# Side-chain swaps in a minibinder against a HEPN family nuclease

The target is a HEPN family nuclease from Gammaproteobacteria.

Target sequence: MEYTQEENLLIQSYMNVSFITELTNLGFLKSDWYLNANFQDKYVHKHFPSIGIDNQGMILFFLYSLLVLPKELIQQKFPAEFEAVNTIVDKEKSFAQSTYNSDSNGIDYVRHIRNAVSHARVSFNSSQEVEFEDKYNNNECTIRIPLKDFGKVLSTLQVIYVKYIEQLQIKQKSSC

Starting binder: GPMTVEEAYREFKRQLDEFLANGATEEARQTLLAQFRETFARSGNERAVKDALVFLYFDFLNAGELSAVYATAEMIYIAK

Here is the predicted structure of the unmutated complex.
Amino acid sequence: MEYTQEENLLIQSYMNVSFITELTNLGFLKSDWYLNANFQDKYVHKHFPSIGIDNQGMILFFLYSLLVLPKELIQQKFPAEFEAVNTIVDKEKSFAQSTYNSDSNGIDYVRHIRNAVSHARVSFNSSQEVEFEDKYNNNECTIRIPLKDFGKVLSTLQVIYVKYIEQLQIKQKSSC
Amino acid sequence: GPMTVEEAYREFKRQLDEFLANGATEEARQTLLAQFRETFARSGNERAVKDALVFLYFDFLNAGELSAVYATAEMIYIAK
């Protein structure tokens, strides 16, 4: 019946991302409830709707939850699903260059985006693209994805979490 | 000749729809993947196949058909 501490962390991280995404998709930030709410932090109340959920800080927060935290427990269980992420990024990117020898037969986008996020090397540019830079020693990889298509990357990562959580639930029922 | 993106989309949508109609069971999945391997091997256009599979991935995701989403991810993996 019980999940481990690491499994609980992953479940809770997914729930945080999903909850915020659902509220935003339902128009919560434009709702009468939000507009009339008495926030203690008046700066957040006033400005968050104009910043929006797809701001640089939130993208970093979501990617940390969806890509960095699951590395140890989730990624190796779902090689096909993570290769789908690589293929989707390869289709949707506007730019990618890598000096890494390991990328000679195709850029490992998941690896480089995870590394970029881990070091907070995520930025927006004037062309409305999210940019990831993975730098180590004399190697670097730069990946740019149009912001309008970035939700596809996040959605793909979220469905991998859904599969993981479903498998945890099946395993728990089997132990009864 | 080599498959276009549109031809690949139609054919793989047909295969995935059949997978769903057969109840998305493990047996149906193995049948799907065997069919895909044969079609992919004869496609003559890996880029068109990959592009079509990405379109199908999001079409099934938007429709809430998660079994087809995961199966499409497996097909993408085979095509790499």

All structures and outcomes here were computed with a structural model, so they are plausible but untested predictions.

## Trial 1: T72I

T72I was predicted to be helpful, and the variant became the parent. Neither threonine nor isoleucine at this site in binder helix 4 made steady contact with the target. Isoleucine is more hydrophobic and better suited to a helix, so it may have steadied the binder itself, but the contacts offered no explanation.

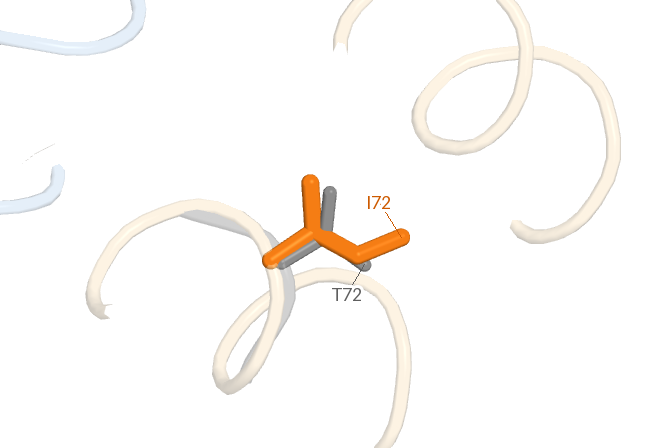
T72I is shown with no target residue near enough to draw; close-ups colour the old side chain gray, the new one orange and target residues blue. Throughout, dashed lines are the polar contacts of just the one model drawn; the text goes by what most predictions agree on, which may be fewer bonds.

## Trial 2: I76M

With I76M, predicted affinity fell sharply. The parent's I76, in helix 4, rested against target A84 and T87, whereas the variant could not be placed reliably on the target. Methionine is longer and more flexible, but without a trustworthy complex, it was unclear why it fared badly in this background. The parent was kept.

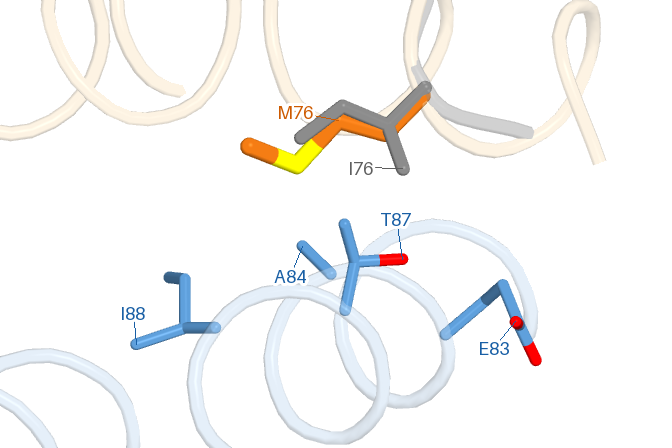
I76M is overlaid on the parent's pose, beside target E83, A84, T87 and I88.

## Trial 3: F58Q

F58Q was predicted to weaken binding greatly and was dropped. The phenylalanine, in helix 3, lay against target I88 and K152. Glutamine stayed on K152 and formed a hydrogen bond to target E92, but left I88. Binder D51 and L61 also lost their hold on target K91 and V159, respectively. An exposed hydrogen bond was probably poor compensation for a ring covering a hydrophobic side chain.

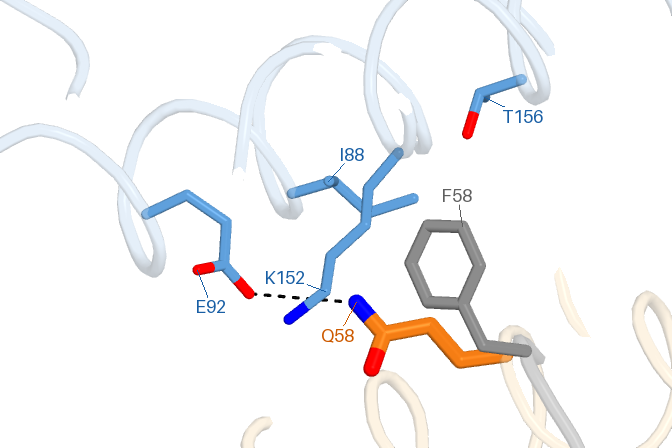
F58Q is shown with target I88, E92, K152 and T156.

## Trial 4: V69A

Computed binding went down steeply with V69A, so the parent stood. V69, in helix 4, only grazed target V159, yet the alanine variant had no dependable docking position. So light a contact hardly explained the loss; perhaps valine also filled a space that kept neighbouring binder side chains in place.

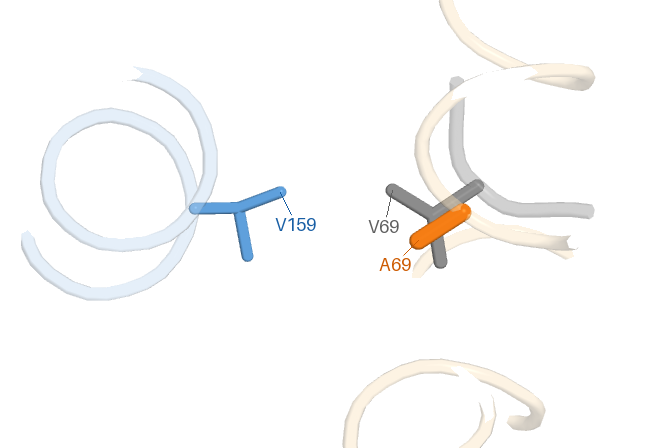
V69A is shown next to target V159.

## Trial 5: E65Q+Y77V

The pair E65Q+Y77V was predicted to be very harmful, and neither swap was kept. Binder E65, in a loop, had no lasting target contact, while Y77, in helix 4, spread over target P79, A80 and E83. The model could not settle on a complex for the variant. Valine may have been too short to cover that patch, though the loop's lost charge could also have mattered.

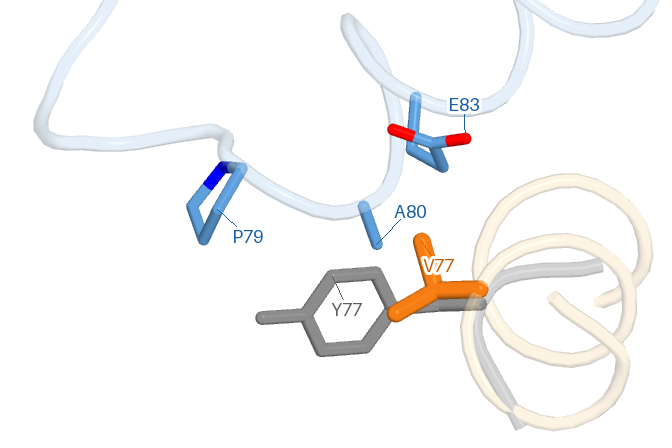
Y77V is superimposed on the parent's pose, with target P79, A80 and E83.

## Trial 6: F55D

Predicted affinity rose with F55D, which was carried forward. In helix 3, the phenylalanine had leaned against target K91; aspartate instead formed a salt bridge with it. Binder K50 also gained contact with target T87. Answering the lysine's charge appeared to be worth more than laying a ring along its side chain.

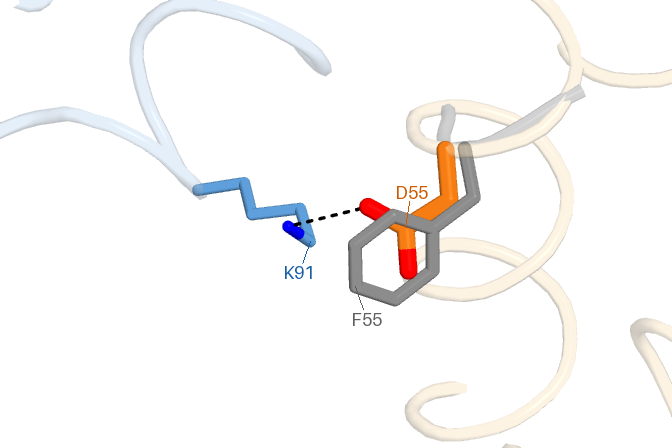
F55D is shown with target K91.

## Trial 7: V54W+Y70W

V54W+Y70W sent computed binding far down and was discarded. Binder V54, in helix 3, nestled among target T87, I88 and K91, and Y70, in helix 4, lay over target V159 and K163. With both tryptophans, no credible bound arrangement emerged. Crowding seemed likely, especially in the space occupied by the small valine, but neither swap was tested alone.

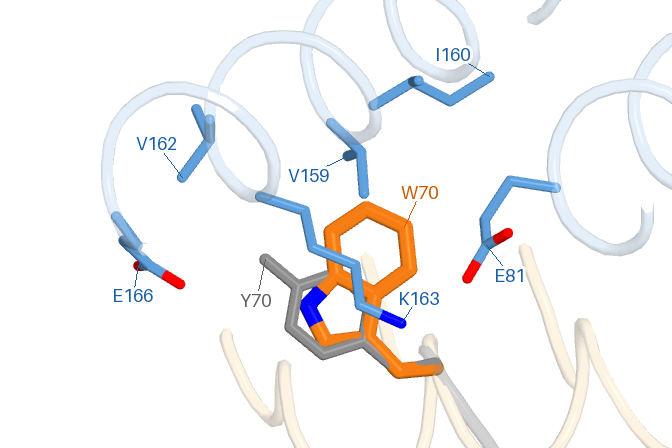
Y70W is laid onto the parent's pose, among target E81, V159, I160, V162, K163 and E166.

## Trial 8: L66R+Y77L

Together, L66R+Y77L were predicted to strengthen binding, giving a new parent. Both sites lay in helix 4. Leucine 66 had only brushed target V162 and E166, whereas arginine ran along V162 and made a salt bridge with E166, using both its nonpolar stem and its charged tip.

L77 retained the tyrosine's contacts with target A80 and E83, though not P79 in this model, and binder A73 and E74 closed onto A80. Either the charge pair or a closer seating of the helix could have supplied the gain.

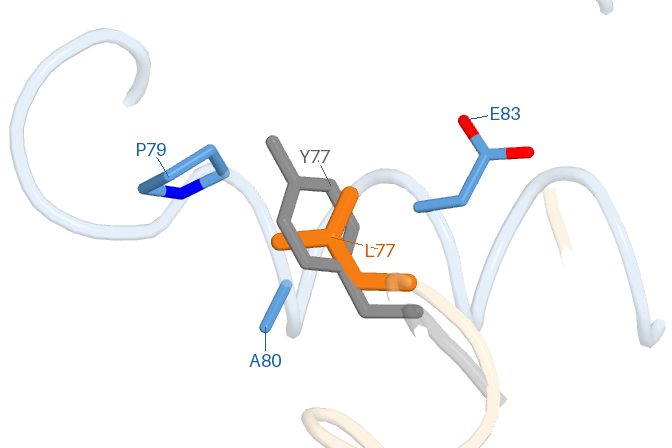
Y77L is shown with target P79, A80 and E83.

## Trial 9: R47K+L61N

R47K+L61N lowered predicted affinity, leaving the parent unchanged. Both swaps were in helix 3. R47 had been near the like-charged target K93, and lysine made no persistent target contact. L61 had covered target V159, which asparagine scarcely reached. Losing that hydrophobic contact may have outweighed any relief from repulsion, although the two effects could not be separated.

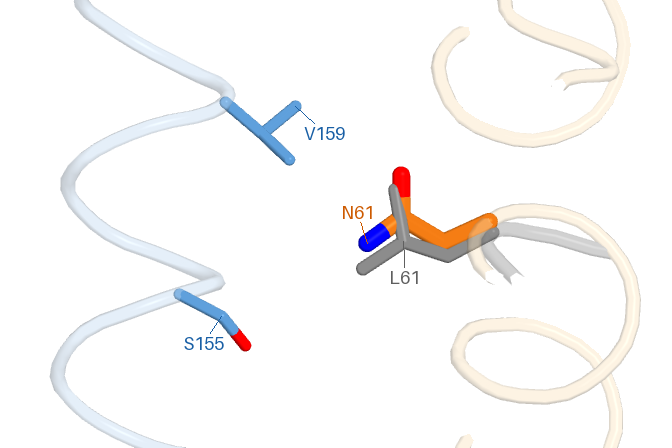
L61N is shown beside target S155 and V159.

## Trial 10: L61H+R66K

The combination L61H+R66K was predicted to be harmful and was set aside. Histidine 61 only skimmed target S155 and V159, where leucine had sat firmly on V159. Lysine 66 preserved the salt bridge to target E166 but lost arginine's contact with V162. Each swap thus uncovered some of a target valine, suggesting that nonpolar contact mattered here alongside charge.

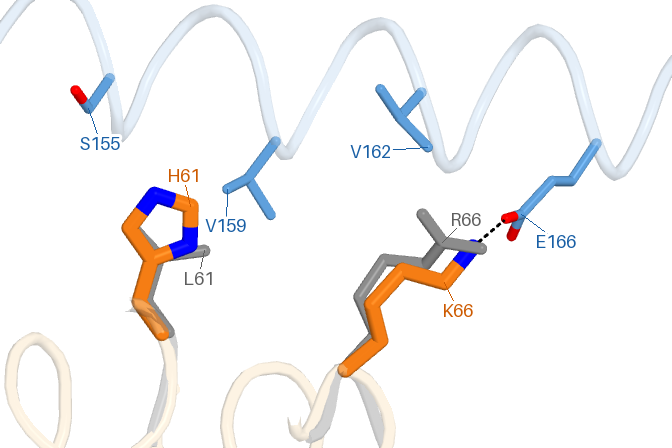
R66K and L61H are shown with target S155, V159, V162 and E166.

## Trial 11: A8L

Computed binding went down with A8L, and the alanine was retained. Position 8, in helix 1, had no stable target contact with either residue, so the interface did not account for the result. The larger leucine may have disturbed the binder's own packing.

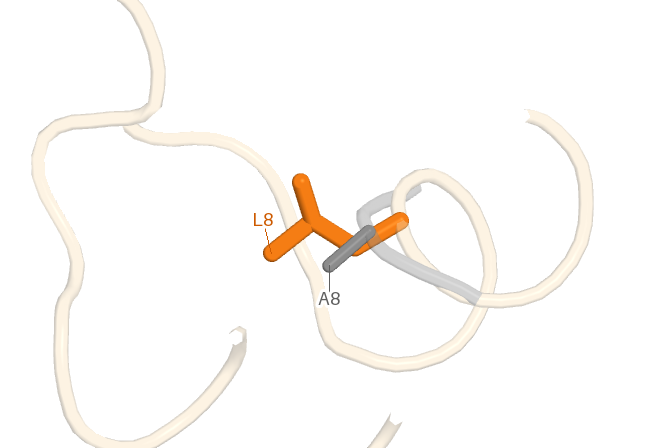
A8L is shown with no target residue close enough to draw.

## Trial 12: I76M

On the current parent, I76M was predicted to strengthen binding, and it was adopted. Isoleucine had touched target E83, A84 and T87; methionine kept only A84 and T87, so new contacts did not explain the gain.

The same swap had been strongly unfavourable in trial 2. Since then, the binder had acquired F55D, L66R and Y77L. The salt bridges or the smaller neighbour at 77 may have seated helix 4 in a way that accommodated methionine.

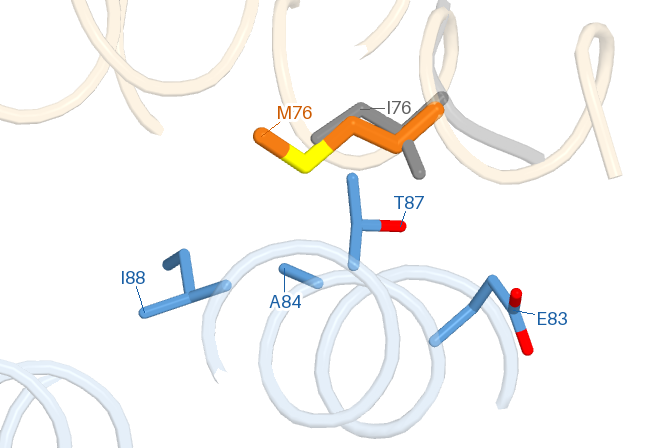
I76M is shown with target E83, A84, T87 and I88.

## Trial 13: F36H+M76I

Predicted affinity fell with F36H+M76I, so the parent remained. Position 36, in helix 2, had no regular target contact before or after. Isoleucine 76 regained target E83 while keeping A84 and T87. The decline agreed with trial 12's preference for methionine, though a polar histidine in place of phenylalanine might also have unsettled the binder's fold.

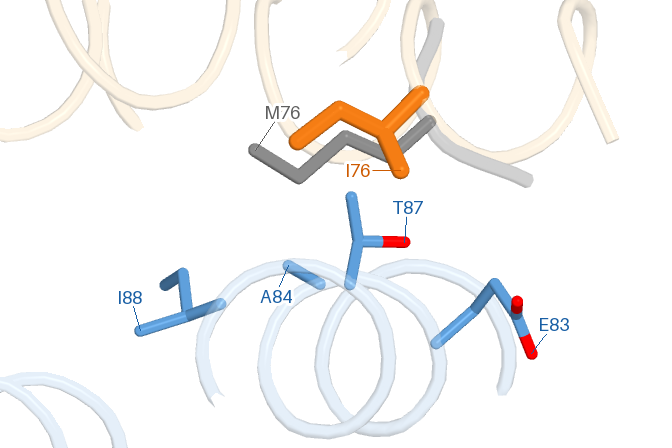
M76I is shown with target E83, A84, T87 and I88.

## Trial 14: K50R+Y57W

K50R+Y57W was predicted to weaken binding severely and was not kept. In helix 3, arginine 50 loosened the lysine's contact with target T87. Tryptophan 57 retained the tyrosine's contacts with target I88 and T156, reached A84 and hydrogen-bonded to T156. Elsewhere, binder K80 gained a salt bridge with target E83, while binder Y70 lost its hydrogen bond to target E166.

The added contacts made so large a loss hard to explain. The bulkier ring may have shifted the binder, but K50R could have shared the blame.

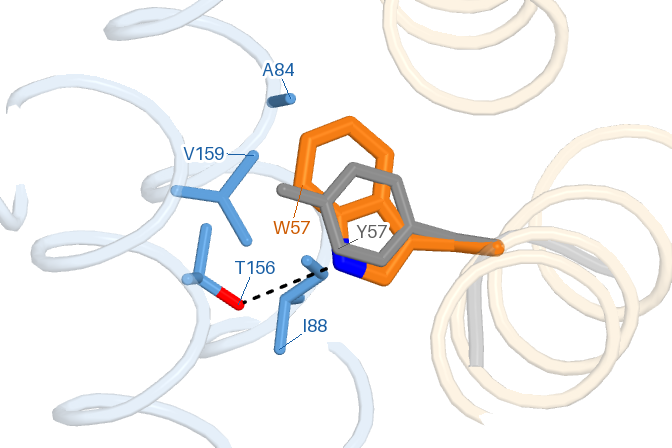
Y57W is shown with target A84, I88, T156 and V159.

## Trial 15: V69L

With V69L, computed binding went down, and the parent was retained. Leucine pressed on target V159, which valine had only grazed, but binder L61 lost its own contact there. A salt bridge from binder K80 to target E83 also appeared. Leucine seemed to displace a useful neighbour; taken with V69A, this suggested that valine was about the right size.

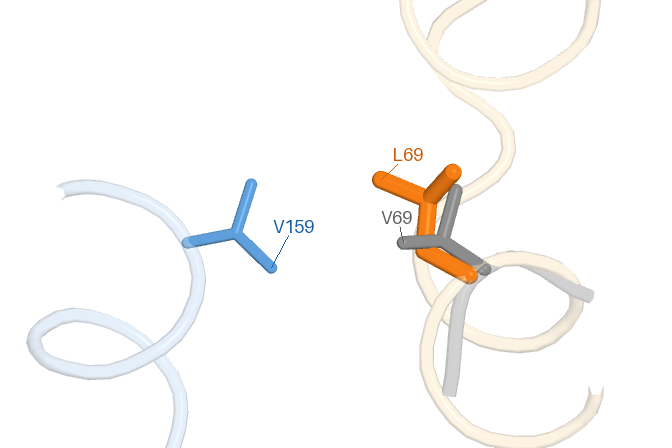
V69L is shown next to target V159.

## The final design

The best design came from trial 12 and carried F55D, L66R, T72I, I76M and Y77L. Its predicted binding was far stronger than that of the start, and its interface was modelled with confidence.

Final binder: GPMTVEEAYREFKRQLDEFLANGATEEARQTLLAQFRETFARSGNERAVKDALVDLYFDFLNAGERSAVYAIAEMMLIAK

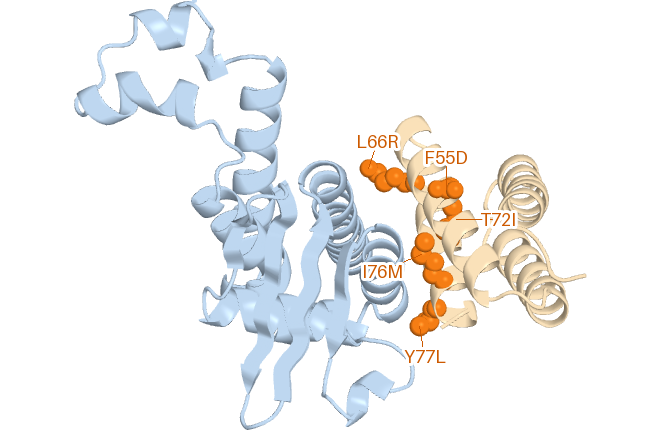
The whole final complex is shown with the target pale blue, the binder pale orange and the side chains that differ from the start as orange spheres.

## What this target wants from a binder

The predictions favoured a hydrophobic centre supplied by binder helices 3 and 4. Compact V54 and aromatic Y57 and F58 gathered around target I88, while L61 and Y70 covered target V159, with valine preferred at neighbouring 69. Binder A73, M76 and L77 lay along the target stretch from P79 to T87, although methionine was favoured only after other swaps.

Around that centre, the predictions favoured complementary charges: an acid at binder 55 for target K91, and arginine at 66 to reach target E166 while covering V162. Binder R47 also paired with target D90 in the final model.

They argued against glutamine at binder 58, alanine or leucine at 69, and leucine at 8. Polar residues at 61, valine at 77 and tryptophan at 54, 57 or 70 also looked unfavourable, though each was tried only alongside another swap. Extra contacts alone did not ensure better predicted binding, particularly when existing ones were lost.